The target, a DUF1934 family protein from Mycoplasma nasistruthionis: MNNKIKFKSVFTTLHDNKQQIIQFDAPLTIEEYPEEGFKQLIFNEPKLNQKNIIELYDNKAIFYTDNTTVELLQEGFGDVTINLTVPNNPNPIVMNWFTKVQEFTVSSNYLNFKYQMYSDKDTEAHTEFDLQIEIYQTEAN

The starting binder, a nanobody of 114 residues: QVQLVESGGGLVQVGGSLRLSCVVSGSGVVIPLIGWYRQAPGKRREMVADITYNGRANYAGSVKGRFTISRDNAKKTSYLQMNNVKPEDTGVYYCRLRNIGGYWGQGTQVTVSS

The predicted pose of the binder on its target:
Amino acid sequence: MNNKIKFKSVFTTLHDNKQQIIQFDAPLTIEEYPEEGFKQLIFNEPKLNQKNIIELYDNKAIFYTDNTTVELLQEGFGDVTINLTVPNNPNPIVMNWFTKVQEFTVSSNYLNFKYQMYSDKDTEAHTEFDLQIEIYQTEAN
Amino acid sequence: QVQLVESGGGLVQVGGSLRLSCVVSGSGVVIPLIGWYRQAPGKRREMVADITYNGRANYAGSVKGRFTISRDNAKKTSYLQMNNVKPEDTGVYYCRLRNIGGYWGQGTQVTVSS
């Protein structure tokens, strides 16, 4: 049996209410760390072949890519780090954003995160996300 | 390219204090989240503390109130201040860079003696 992830993110830029959808299925590797209280969902986004890791806890989730780390906390603001490579500069620019979660569901085969992302905690949210993830299996060939 | 080097381990008496350092090196490396873990003989590695880029810290219940994690982003260094140490704090302490690469240091030994 091969694990697969079904990933669907609907996100809305709030200043103009424009909506975009990222949706795909991909092969999934699951690594369990029961003593540390988390597991990792490891997959590649298929269009850019970009590695993604979702580190799952009961009350938080952390998303990693090559240039981003996004923290979703069930309560309070999570931290976001975004690295921007500037040509001819060995030091990347680091942008710090924030998340605020409205819905947080973590089960064995289904995840749902509704959250907003902020450039500044004291301002209006920049983007709203509805992220749905399904974990399923297929027959090995 | 990315390397994590822990230092500051050693022998410390029960109730004493010790400060660990973790220096992260590598061209262009950013440290979004860095944590300290420890492993006692015959036991599994456990998280001790972690800290985000913006300085928000989290602690395991067994060390809360006794240990303080901090970081210096300019020096790409994390510190673990261990106060009021107990025999159960004995172990090898590892730092972990929590980004897509998931890098670990080689560890530094802390031994708490009575």
């Amino acid at each position: 049996m091969n694990n697969k992830i079904k990933f669907k993110s609907v996100f809305t830029t709030l200043h103009d209410n424009k909506q975009q959808i990222i949706q795909f299925d991909a092969p999934l590797t699951i690594e369990e760390y029961p003593e540390e209280g988390f597991k990792q969902l490891i997959f590649n986004e298929p269009k850019l072949n970009q590695k993604n890791i979702i580190e799952l806890y009961d009350n938080k989730a952390i998303f990693y890519t090559d240039n981003t780390t996004v923290e979703l906390l069930q309560e309070g603001f999570g931290d976001v780090t975004i690295n921007l490579t500037v040509p001819n500069n060995p030091n990347p620019i680091v942008m710090n954003w924030f998340t605020k979660v409205q819905e947080f569901t973590v089960s064995s085969n289904y995840l749902n995160f509704k959250y907003q992302m902020y450039s500044d905690k004291d301002t209006e949210a920049h983007t709203e996300f509805d992220l749905q993830i399904e974990i399923y299996q297929t027959e090995a060939n | 390219q990315v390397q994590l080097v822990e230092s500051g381990g050693g022998l410390v008496q029960v109730g004493g204090s010790l400060r660990l350092s973790c220096v992260v090196s590598g061209s262009g490396v950013v440290i979004p989240l860095i944590g300290w873990y420890r492993q006692a003989p015959g036991k599994r590695r456990e998280m001790v503390a972690d800290i985000t880029y913006n300085g928000r810290a989290n602690y395991a219940g067994s060390v809360k109130g006794r240990f303080t994690i901090s970081r210096d982003n300019a020096k790409k260094t994390s510190y673990l201040q261990m106060n009021n140490v107990k025999p159960e704090d004995t172990g090898v302490y590892y730092c972990r860079l929590r980004n897509i690469g998931g890098y670990w240091g080689q560890g530094t030994q802390v031994t708490v003696s009575s």

Let's look at the site, numbering each chain sequentially rather than by an antibody scheme. The nanobody sits mostly against the target's strands, where acidic Glu55, Glu71 and Asp79 mix with hydrophobic and aromatic residues such as Ile53, Ile62, Tyr64 and Val94. All three binding loops, CDR1 to CDR3, take part, and the binder's framework Arg44 reaches Glu35 on a target helix.

Every structure and every effect on binding here comes from a computational prediction, and none is measured. Mutations are always in the binder, and each design is built on and compared with the best so far, which we call the parent.

## Arg56→Ser

We begin in CDR2, where Arg56 forms salt bridges with the target's Glu71 and Asp79. So here's the deal with Arg56→Ser: it is predicted to bind much worse. No reliable pose emerges. Serine is short and neutral, so presumably it cannot replace a long, positive side chain spanning two acids.

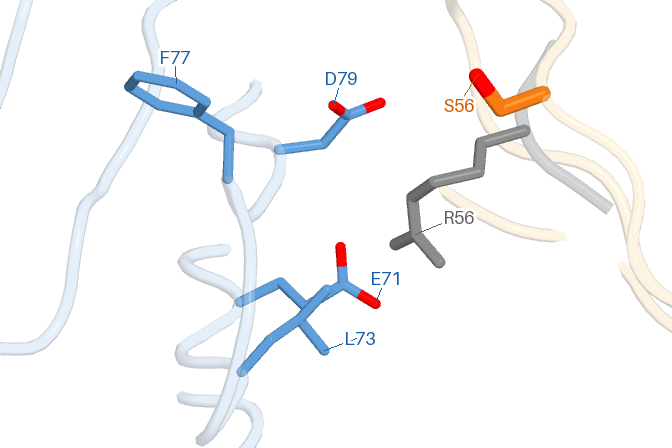
Arg56→Ser near target Glu71 and Asp79, with the old side chain in gray, the new one in orange and target residues in blue. Here and below, any dashes link polar atoms that lie close in one sampled model; the discussion ignores those that don't recur across predictions.

## Arg56→Asn

Next, Arg56→Asn offers the same acidic pair an amide. This design's affinity is estimated to be lower than the parent's. Asn56 hydrogen-bonds to target Asp79, which may be why it suffers less than serine, but the salt bridges are gone.

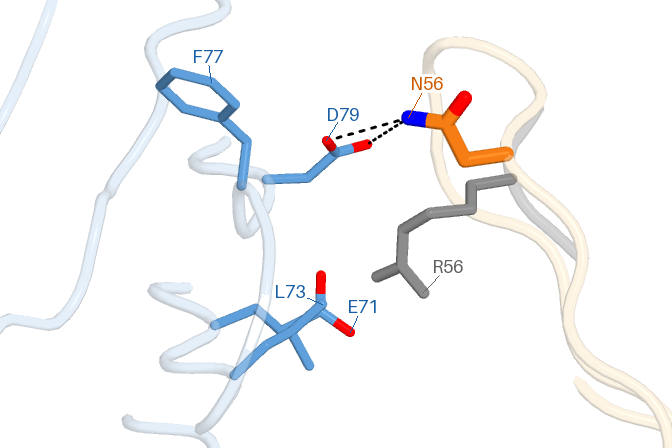
Arg56→Asn beside target Glu71, Leu73, Phe77 and Asp79.

## Arg96→Gly

Over in CDR3, Arg96 makes a salt bridge with target Glu55. For Arg96→Gly, the predicted outcome is a large loss of affinity. The binder cannot be placed with confidence. The missing charge may matter, but glycine could also loosen the base of the loop.

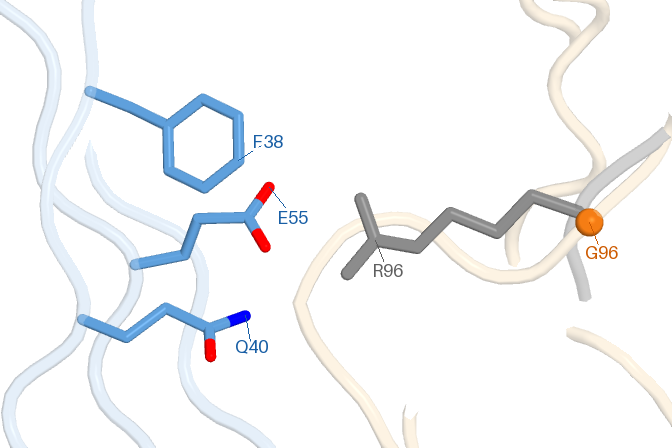
Arg96→Gly laid onto the parent's pose, with target Phe38, Gln40 and Glu55.

## Gly28→Asp and Arg56→Ala

Gly28→Asp changes a CDR1 residue that grazes target Pro90 and Pro92, while Arg56→Ala replaces the partner of target Glu71 and Asp79. On evaluation, this design is expected to bind far more weakly than the parent. It has no trustworthy pose. Losing the arginine would fit what we have seen, although the aspartate may contribute.

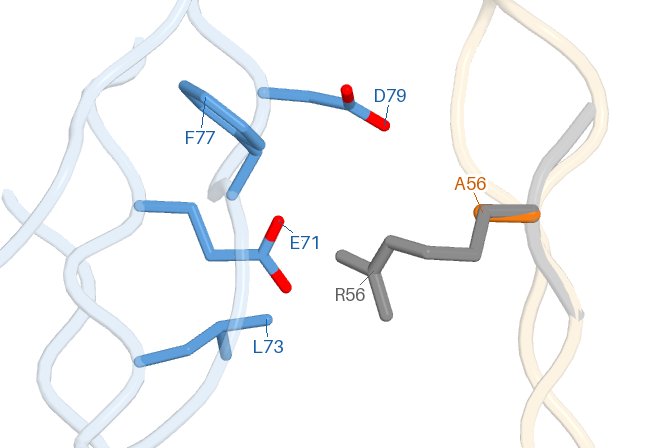
Arg56→Ala laid onto the parent's pose, near target Glu71 and Asp79.

## Asn54→Tyr

Asn54, in CDR2, rests against target Asn96. Modelled in complex with the target, the Asn54→Tyr design is seemingly a much weaker binder. Yet tyrosine keeps that packing and adds hydrogen bonds to the backbone of target Met95 and Asn96. The contacts don't explain the loss, though the ring may be too bulky here.

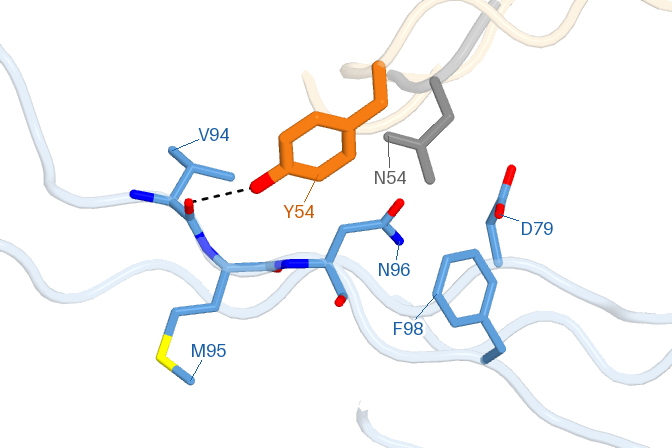
Asn54→Tyr with target Asp79, Met95 and Asn96.

## Tyr53→Lys and Arg56→Leu

In CDR2, Tyr53 lies against target Val94 and Asn96, and Arg56 bridges the acidic pair. Here's the deal with Tyr53→Lys plus Arg56→Leu: predicted binding is much worse. The pose is too uncertain to read. Leucine cannot pair with acids and lysine lacks a flat packing surface, so either could be responsible.

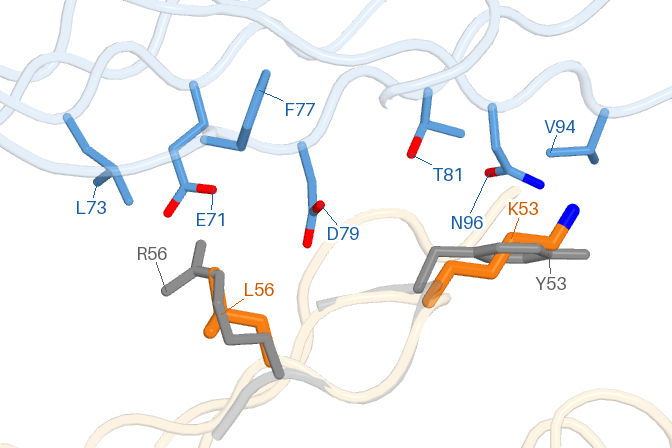
Tyr53→Lys and Arg56→Leu laid onto the parent's pose, with target Glu71, Asp79, Val94 and Asn96.

## Val30→Ile and Thr52→Trp

Val30→Ile lengthens a CDR1 side chain touching target Asn83, Pro92 and Val94. Thr52→Trp replaces a CDR2 residue that leans on target Asp79 and hydrogen-bonds to it. The affinity is estimated to be higher than the parent's, so both mutations carry forward.

Ile30 keeps the same neighbours. Trp52 gives up the hydrogen bond but spreads across target Thr69, Glu71 and Asp79, and the binder's Asn54 now bonds to that aspartate. Broader packing is a plausible reason, although we can't divide the credit between the mutations.

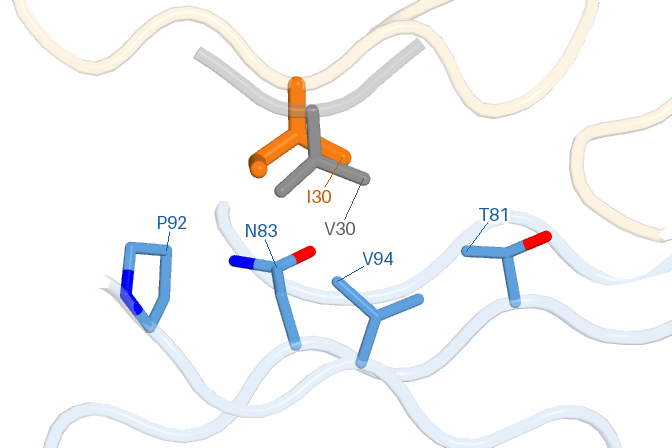
Val30→Ile with target Thr81, Asn83, Pro92 and Val94.

## Ile100→Tyr

Ile100, in CDR3, nestles among target Lys51, Asn52, Ile53, Tyr64 and Thr65. For Ile100→Tyr, the prediction is a large drop in affinity. Tyrosine leaves those neighbours and lies against target Asp66, which suggests that the ring doesn't fit where the compact, branched side chain does.

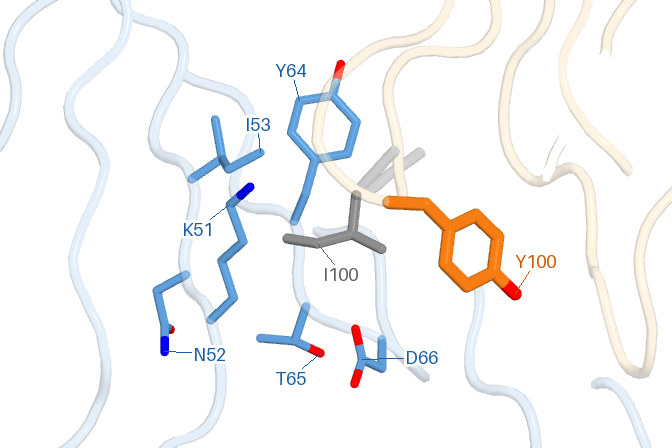
Ile100→Tyr with target Lys51, Ile53, Tyr64 and Asp66.

## Trp52→Tyr and Arg98→Ser

Trp52→Tyr changes the ring covering target Thr69, Glu71 and Asp79. Arg98→Ser replaces a CDR3 residue that salt-bridges to target Glu55, hydrogen-bonds to Tyr57 and touches Tyr64, close to the target's similarly charged Lys60. Once evaluated, this binder is expected to hold on far more weakly than the parent. No dependable pose is found. Losing the charge pair is a likely cause, but the smaller ring could matter too.

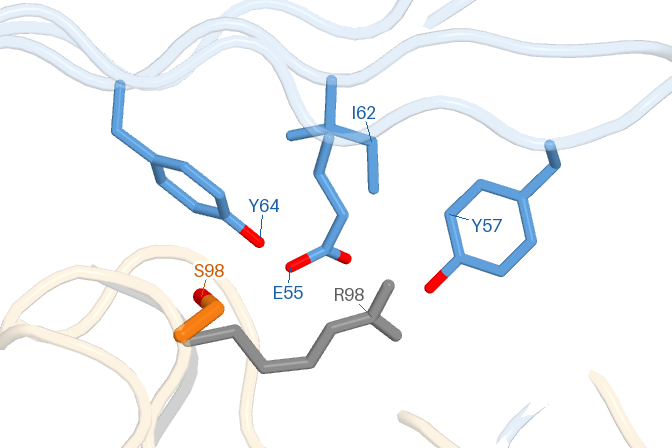
Arg98→Ser laid onto the parent's pose, with target Glu55, Tyr57 and Tyr64.

## Pro32→Glu and Asn99→Val

Pro32 in CDR1 sits on target Thr69 and Thr81, while Asn99 in CDR3 only brushes target Tyr64 and Thr69. Modelled with Pro32→Glu and Asn99→Val, the nanobody appears to be a much weaker binder. Its placement is uncertain. Glutamate removes proline's rigidity and brings negative charge toward an acidic surface, which may hurt, though we can't rule out the valine.

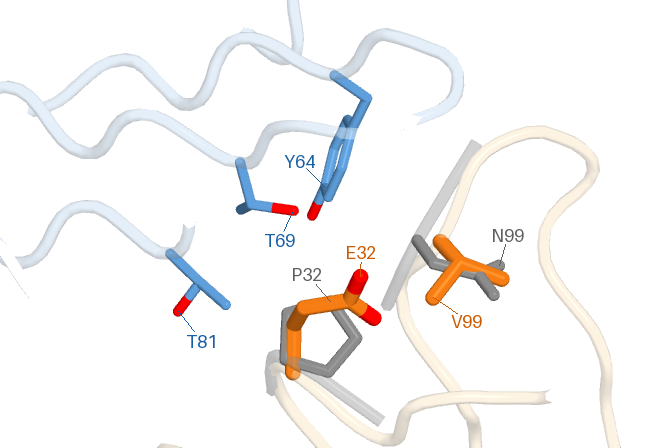
Pro32→Glu and Asn99→Val with target Tyr64, Thr69 and Thr81.

## Leu33→Arg and Arg98→Asn

Leu33 in CDR1 has only a glancing contact with target Ile62, and Arg98 engages target Glu55, Tyr57 and Tyr64. So here's the deal with Leu33→Arg plus Arg98→Asn: the design is predicted to bind much worse.

Arg33 takes over the bonds to target Glu55 and Tyr57, again near Lys60, and Asn98 hydrogen-bonds to target Glu55 and Gln40. Some contacts appear elsewhere, but Pro32 loses target Thr81, and Ile100 loses target Lys51 and Asn52. Supplying the charge from another loop may shift how the binder sits.

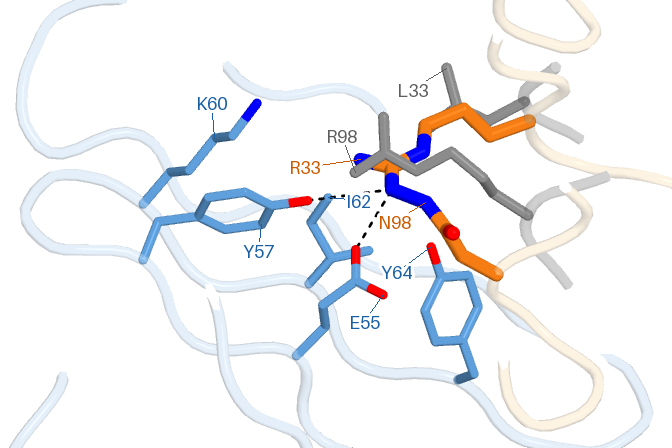
Leu33→Arg and Arg98→Asn with target Glu55, Tyr57, Lys60 and Tyr64.

## Asn54→Ser

Back in CDR2, Asn54 now hydrogen-bonds to target Asp79 as well as touching target Asn96. With Asn54→Ser, the estimated affinity is higher than the parent's, and this becomes our new parent.

Serine keeps the hydrogen bond and drops the packing, while Trp52 now reaches target Ile62. A smaller polar residue may let the loop settle closer, which would also fit the tyrosine result. Notice that the gain comes despite losing the salt bridges from binder Arg45 to target Glu36 and from binder Arg96 to target Glu55.

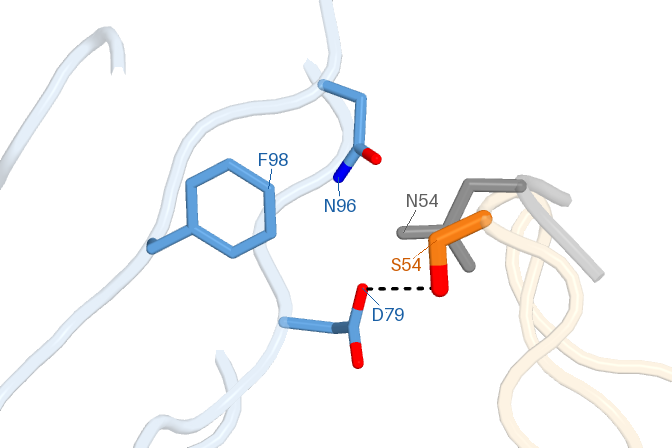
Asn54→Ser with target Asp79, Asn96 and Phe98.

## Tyr53→Phe and Ile100→Ala

Tyr53 rests on target Val94, and Ile100 on target Lys51, Ile53, Tyr64 and Thr65. For Tyr53→Phe with Ile100→Ala, the predicted outcome is a loss of affinity. Phenylalanine preserves the ring's contact, whereas alanine reaches only target Thr65. That points toward the alanine, although neither mutation is tested alone.

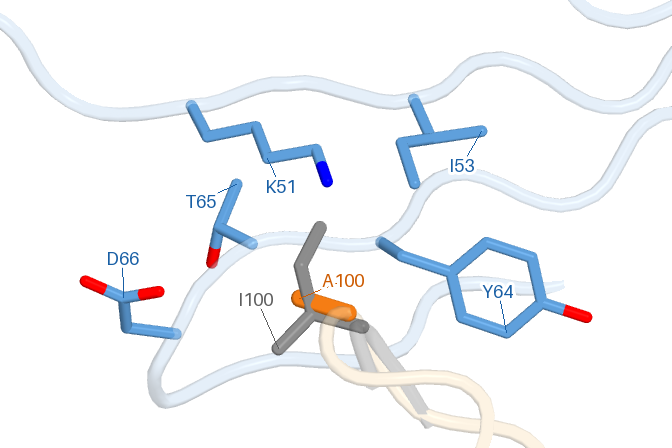
Ile100→Ala with target Lys51, Ile53, Tyr64 and Thr65.

## Arg98→Lys and Asn99→Gln

Arg98→Lys swaps the partner of target Glu55 and Tyr57, and Asn99→Gln extends a residue skimming target Tyr64. Evaluated together, they give a design computed to bind far more weakly than the parent.

Lys98 lies against target Tyr64 and makes neither of arginine's bonds, while Gln99 remains marginal. Binder Arg96 regains target Glu55, but Trp52 loses target Ile62. Position 98 probably needs arginine's reach and hydrogen-bonding geometry as well as its charge, though the glutamine may share the blame.

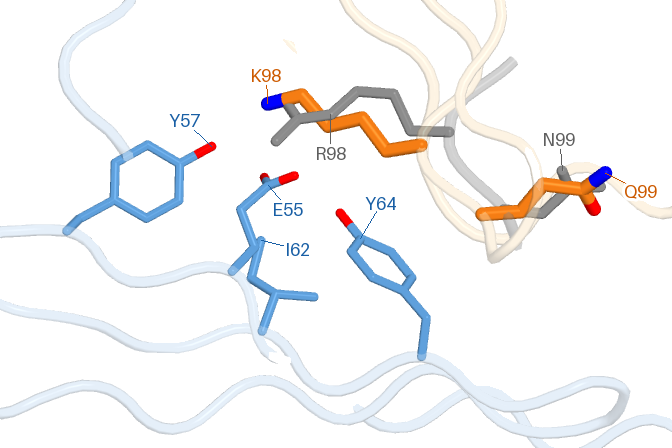
Arg98→Lys and Asn99→Gln with target Glu55, Tyr57 and Tyr64.

## Ser54→Ala and Asn99→Tyr

Ser54 hydrogen-bonds to target Asp79, and Asn99 just reaches target Tyr64. Modelled in the complex, the design with Ser54→Ala and Asn99→Tyr is seemingly a weaker binder.

Alanine touches target Asn96 but loses the hydrogen bond, and Tyr99 only grazes target Tyr64 and Asp66. The framework gains contacts with target Glu36, while Trp52 loses target Ile62 and Ile100 loses target Lys51 and Ile53. Either mutation might be drawing the loops off the strands.

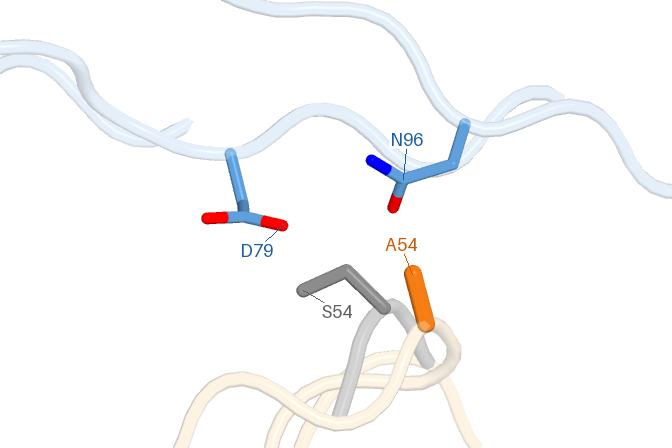
Ser54→Ala with target Asp79 and Asn96.

## What this target wants

The best design carries Val30→Ile, Thr52→Trp and Asn54→Ser. It is predicted to bind far better than the start, with a confidently modelled interface.

Its sequence: QVQLVESGGGLVQVGGSLRLSCVVSGSGVIIPLIGWYRQAPGKRREMVADIWYSGRANYAGSVKGRFTISRDNAKKTSYLQMNNVKPEDTGVYYCRLRNIGGYWGQGTQVTVSS

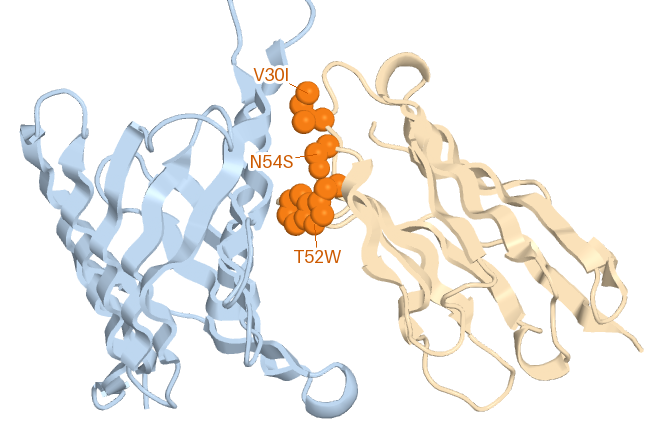
The final complex, with the target in pale blue, the binder in pale orange and the side chains of Val30→Ile, Thr52→Trp and Asn54→Ser as orange spheres.

So what do we take home? The predictions favor arginine at binder position 56, facing target Glu71 and Asp79, and at 98, facing target Glu55 and Tyr57. At 54 they favor a small polar residue that can bond to target Asp79.

Around these, they favor close packing: Pro32 on the target's threonines, a ring at 53 on target Val94, and Ile100 against target Ile53 and Tyr64. A branched hydrophobic residue at 30 and a broad aromatic at 52 are favored as a pair.

The predictions argue against replacing either arginine, putting glycine at 96 or tyrosine at 54 or 100, and probably against shrinking 100 or making 32 acidic. Extra salt bridges elsewhere do not appear to compensate when the loops lose their fit against the target's strands.